Engineer: One glutamate on our target, an Rrf2 family transcriptional regulator, meets both chains of the starting antibody Fv.

The target sequence is: MLSNAAKYGIRAIIFLAKNSNETKKIQAINIASGIQSPPAFLAKLLQLLAREDLISSSKGKGGGFYLTPENREHSMLDVIHAIDGKERLKKCFLGIEACNEDNLCEIHNIVVSFRKKMIKDFNEKRIGEFAD

The starting design is: VH: EVQLVQSGAEVKKPGSSVKVSCKASGGSISIHTISWVRQAPGQGLEWMGGYSNIFEIANYAQKFQGRVTITADESTSTAYMELSSLRSEDTAVYYCARELRRATKLDEQRGSPFLYWGQGTLVTVSS VL: DIQMTQSPSSLSASVGDRVTITCRASQSISNYLNWYQQKPGKAPKLLIYDASKLKSGVPSRFSGSGSGTDFTLTISSLQPEDFATYYCQQSYSSPWTFGQGTKLEIK

Where does that glutamate sit?

Analyst: It is target E70, on a helix in a largely acidic site that includes E52, D53 and E73. Numbering is sequential along each chain. Every structure, gain, loss and tie here is a computed estimate, with nothing measured.

Engineer: Is heavy G26A + light S56V bad news for binding?

Analyst: Yes, predicted binding suffers badly, and no reliable pose emerges. Heavy G26 in CDR-H1 only grazes target R51, while light S56 in CDR-L2 hydrogen-bonds to target E70 through backbone and side chain. Valine lacks that hydroxyl, making it the likelier culprit.

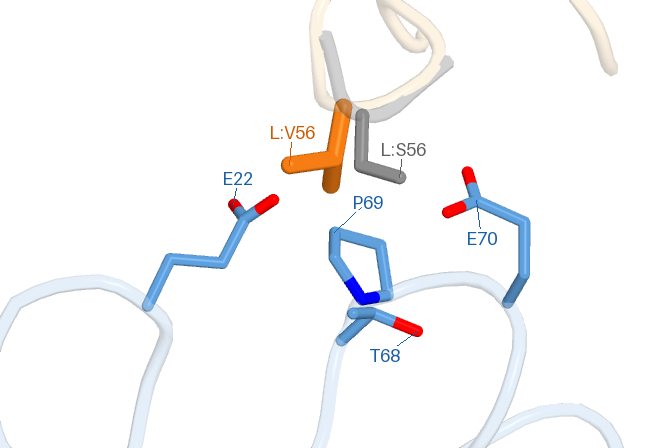
Light S56V, overlaid on the earlier pose near target T68 and E70, with the old side chain gray, the new orange and target residues blue. The close-ups each come from a single predicted structure, whose polar contacts are dashed; the discussion ignores those that don't recur across predictions.

Engineer: Does heavy T104G + L106I retain less affinity than the reference?

Analyst: No, it is predicted to hold more, and becomes the reference. In CDR-H3, threonine merely brushes target N123, whereas glycine makes backbone hydrogen bonds to it. Isoleucine packs against target I119, K120 and N123, where leucine has no steady contact. The loop seems to fit closer, despite losing salt bridges to target E73 and D78.

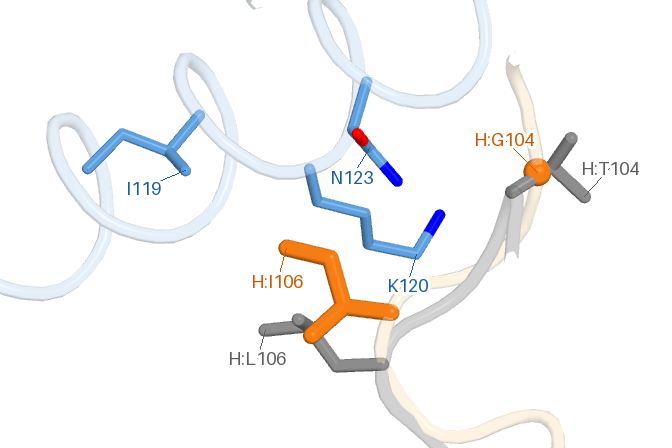
Heavy T104G + L106I with target I119, K120 and N123.

Engineer: If the reference acquires heavy H32L + L115N, which way does binding move?

Analyst: Sharply downward, the prediction says. Heavy H32 in CDR-H1 hydrogen-bonds to the backbone of target E52, which a leucine side chain cannot do. Position 115 in CDR-H3 is marginal either way, but neighbouring heavy Y116 loses its bond to target D53. These polar losses may add up.

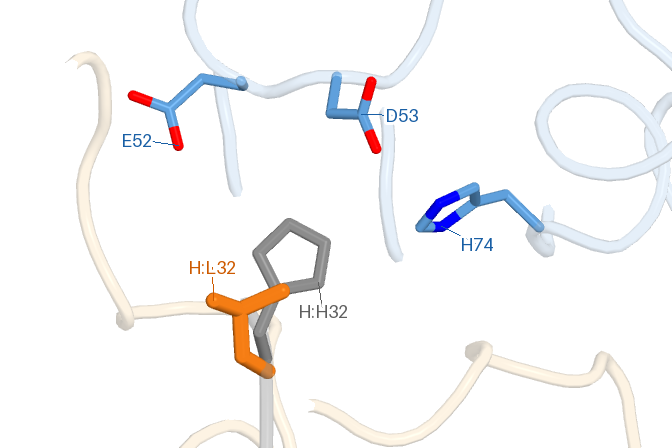
Heavy H32L with target E52, D53 and H74.

Engineer: Would heavy S30R + D107E hurt?

Analyst: No, predicted binding rises, and both changes carry forward. Serine in CDR-H1 hydrogen-bonds to target E52; the longer, positive arginine forms a salt bridge there and also bonds to the backbone of target A82. Heavy E107 in CDR-H3 only adds a like charge near target E124, so arginine is the more plausible contributor.

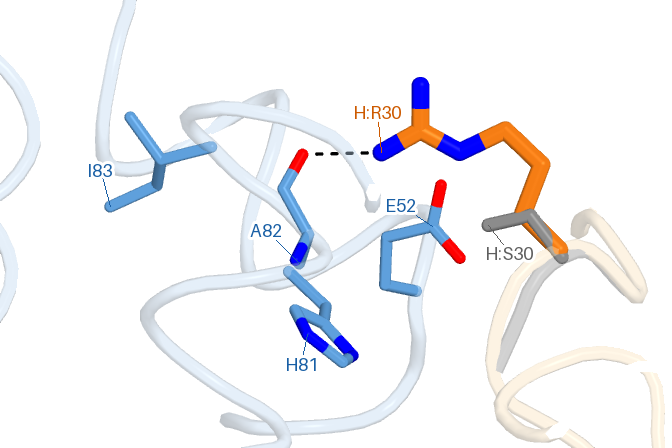
Heavy S30R with target E52, H81 and A82.

Engineer: Does heavy G26T + S52D hold less affinity?

Analyst: No, more is predicted, making it the new reference. Neither new residue, in CDR-H1 and CDR-H2 respectively, touches the target steadily, so their own contacts don't explain it. The effect may be indirect: heavy E56 gains a salt bridge to target K86, and heavy I31 packs against target E52.

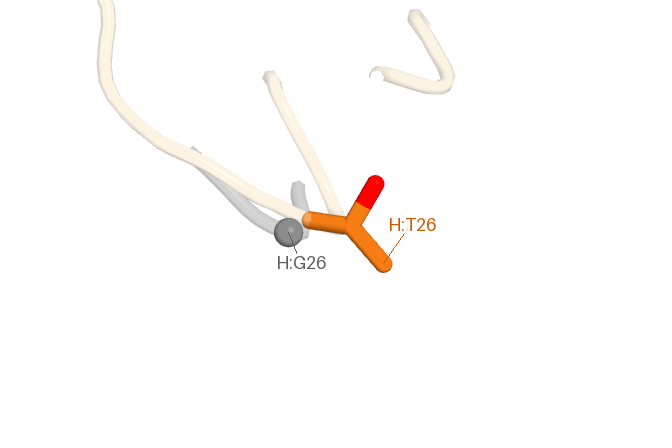
Heavy G26T, with no target residue close enough to draw.

Engineer: Where would heavy G27D + light S56E take binding?

Analyst: Downward, in the prediction. Heavy position 27 in CDR-H1 only skims the target, before and after. Light E56 keeps the backbone bond to target E70 but replaces the hydroxyl with a negative charge near target E22 and E70, suggesting repulsion. Heavy Y116 also loses target D53.

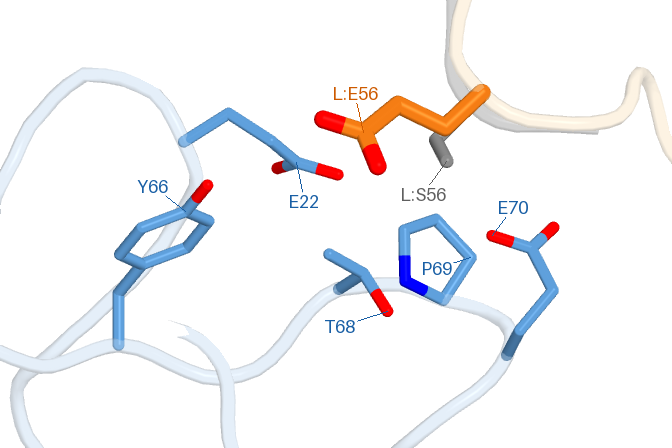
Light S56E with target E22, T68 and E70.

Engineer: Is heavy E56D + I106V bad news?

Analyst: No, the prediction is neutral, and the reference stays. The shorter aspartate still forms the salt bridge to target K86. Valine only brushes target N123, where isoleucine packs, with no evident net cost.

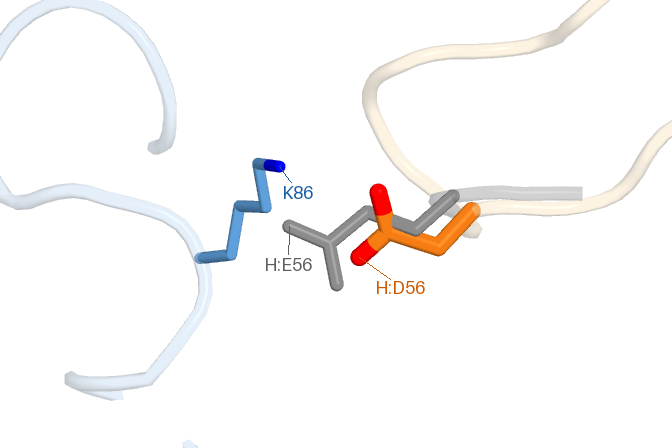
Heavy E56D with target K86.

Engineer: Does heavy L100Y + G104N retain less affinity?

Analyst: Yes, far less, as modelled. Leucine in CDR-H3 packs against target E70 and E73; tyrosine keeps only E73, and light Y49 loses its hydrogen bond to target E70. Asparagine preserves the backbone bonds to target N123 and adds another, so I suspect the bulky tyrosine.

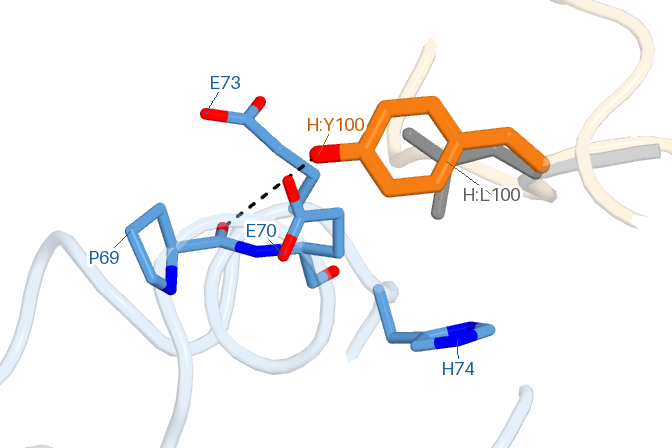
Heavy L100Y with target E70, E73 and H74.

Engineer: Suppose the reference acquires heavy R30K + G104P. Which direction then?

Analyst: Probably nowhere; predicted binding stays about flat, and the reference stands. Lysine keeps the contacts with target A82 but drops the salt bridge to E52. Proline gives up the backbone bonds to target N123. Apparently neither interaction is indispensable, though new packing by heavy I31 and F55 may compensate.

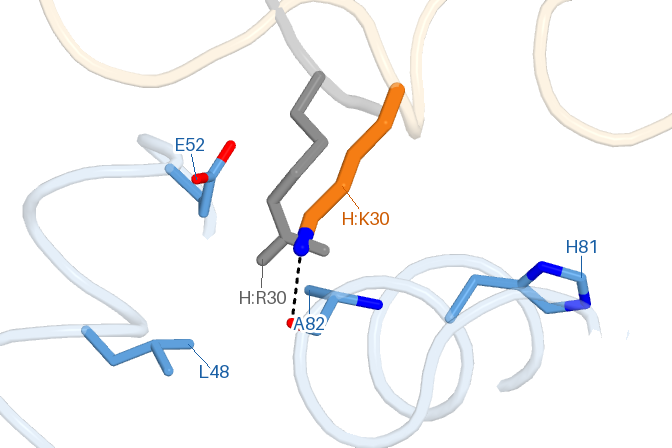
Heavy R30K with target E52 and A82.

Engineer: Does heavy G27K + H32F harm binding?

Analyst: Yes, it is predicted to suffer. Lysine reaches further than glycine, bonding to the backbone of target A50 and packing against R51 and D53. Phenylalanine trades histidine's bond to target E52 for packing against D53 and H74. Heavy V2 and Y116 both lose target D53, perhaps crowded out.

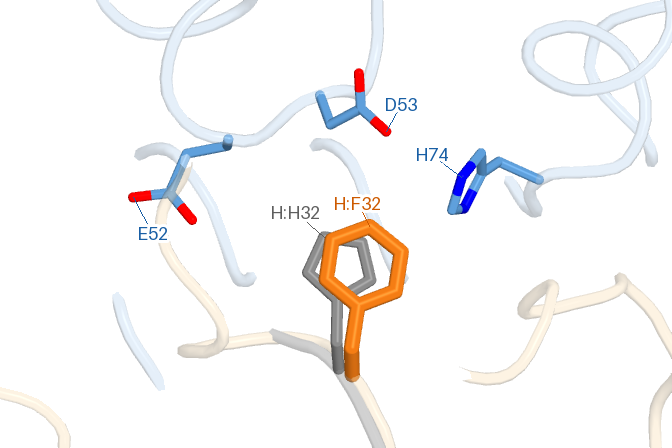
Heavy H32F with target E52, D53 and H74.

Engineer: Is less affinity left with heavy S28R + I106E?

Analyst: Yes, much less is expected. Heavy S28 in CDR-H1 hydrogen-bonds to target E52 and the backbone of R51. Arginine loses both bonds and brings a like charge near target R51, which probably repels it. Glutamate swaps isoleucine's packing on target N123 for a hydrogen bond, and could share the blame.

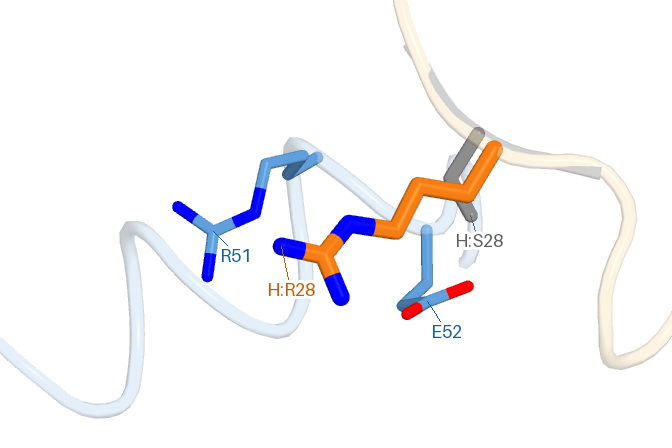
Heavy S28R with target R51 and E52.

Engineer: Which way does binding go with heavy R101N + light Y49V?

Analyst: Down, by the prediction. In CDR-H3, arginine makes a backbone bond to target H74 and packs against D78; asparagine instead packs against H74 and bonds to D78. Light Y49, a framework residue, bonds to target E70 and packs against E70 and E73. The short valine loses all that, which looks costlier.

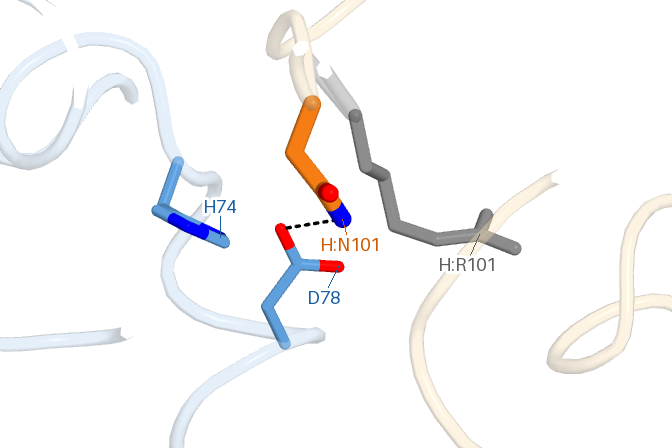
Heavy R101N with target H74 and D78.

Engineer: Is heavy L100Y + G104Y bad for binding?

Analyst: Yes, predicted binding falls steeply. Heavy Y104 keeps the backbone bonds to target N123 and packs there, while heavy I106 loses that contact. Heavy Y100 now keeps target E70 but loses E73, and light Y49 again loses its bond to E70. The repeat points toward L100Y, without isolating it.

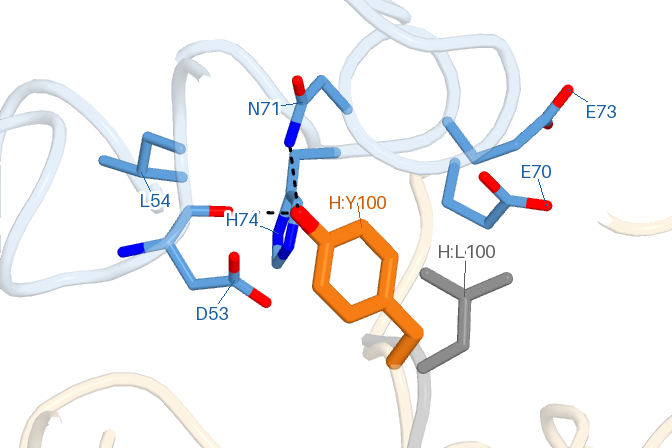
Heavy L100Y with target E70, E73 and H74.

Engineer: Does heavy R30S + G104I retain less affinity?

Analyst: Yes, less is predicted. Serine loses the salt bridge to target E52 and the backbone bond to A82, while isoleucine loses the bonds to target N123. The tolerated lysine and proline pair keeps target A82, so that reach may matter, or isoleucine may suit the loop poorly.

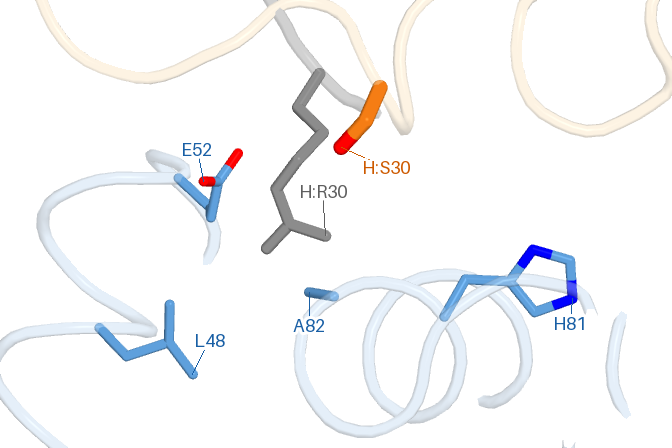
Heavy R30S with target E52 and A82.

Engineer: If we give the reference heavy R30M + light Y49M, where does binding head?

Analyst: Downward, as computed. Heavy M30 still packs against target A82 but loses the salt bridge and hydrogen bond. Light M49 packs against target E70, without tyrosine's bond or its contact with E73. Packing alone seems a poor substitute on this polar surface.

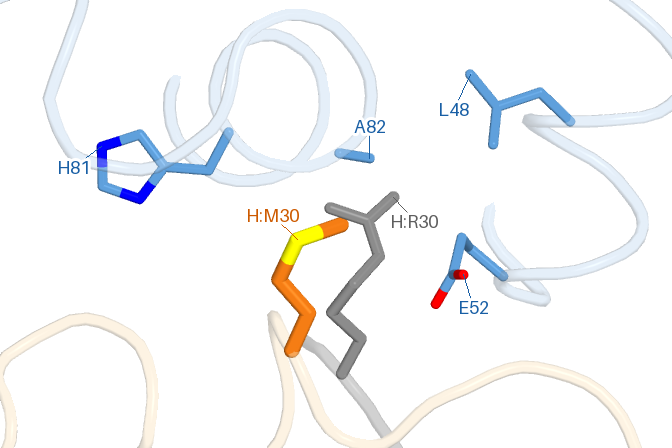
Heavy R30M with target E52 and A82.

Engineer: Is heavy G104V + light S56E bad news?

Analyst: Yes, predicted binding drops heavily. Valine loses glycine's bonds to target N123, and heavy I106 loses its packing there. Light E56 again sits near the like charges of target E22 and E70. Repulsion and a disturbed loop plausibly combine.

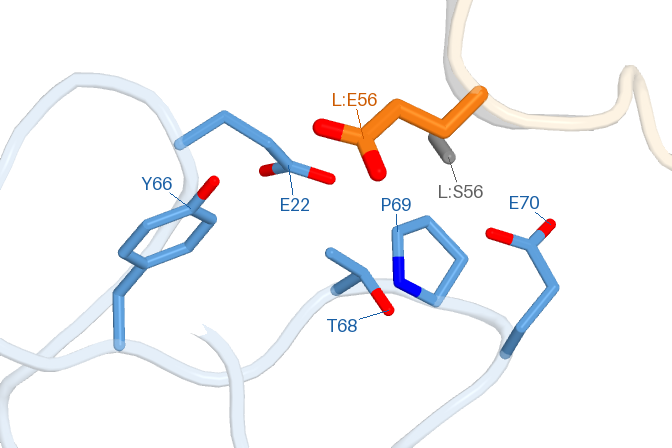
Light S56E with target E22, T68 and E70.

Engineer: Which design comes out best overall?

Analyst: The reference from trial 5, carrying heavy G26T + S30R + S52D + T104G + L106I + D107E. Its modelled interface is confident, and it is predicted to bind far better than the start.

Its sequence is: VH: EVQLVQSGAEVKKPGSSVKVSCKASTGSIRIHTISWVRQAPGQGLEWMGGYDNIFEIANYAQKFQGRVTITADESTSTAYMELSSLRSEDTAVYYCARELRRAGKIEEQRGSPFLYWGQGTLVTVSS VL: DIQMTQSPSSLSASVGDRVTITCRASQSISNYLNWYQQKPGKAPKLLIYDASKLKSGVPSRFSGSGSGTDFTLTISSLQPEDFATYYCQQSYSSPWTFGQGTKLEIK

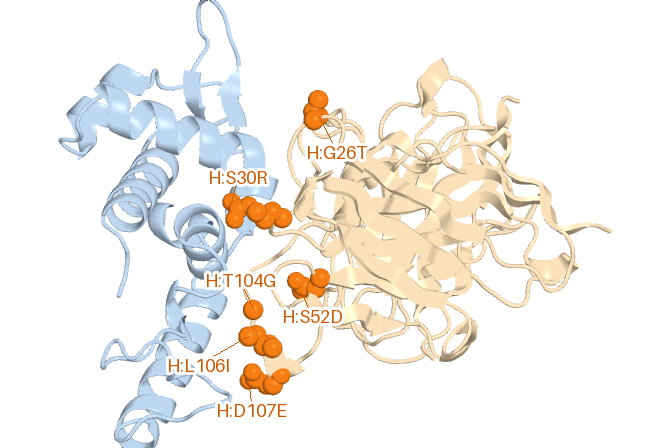
The whole final complex, target pale blue and binder pale orange, with side chains that differ from the start as orange spheres.

Engineer: So what does this target want from a binder?

Analyst: Every trial pairs changes, so individual preferences are inferences. Around target E70 and E73, the predictions favor hydroxyls at light Y49 and S56, with leucine at heavy 100. Around target R51, E52 and A82, they favor small, polar heavy S28, histidine at heavy 32, and a long, positive side chain at heavy 30.

Heavy R98 and Y116 hold target D53, and either acid at heavy 56 pairs with target K86. Beside target N123, the predictions favor glycine at heavy 104, with proline tolerated, and isoleucine or valine at heavy 106.

They argue against acid at light 56, arginine at heavy 28, tyrosine at heavy 100, branched hydrophobic side chains at heavy 104, and trading the polar groups at heavy 30, heavy 32, light 49 or light 56 for purely hydrophobic ones.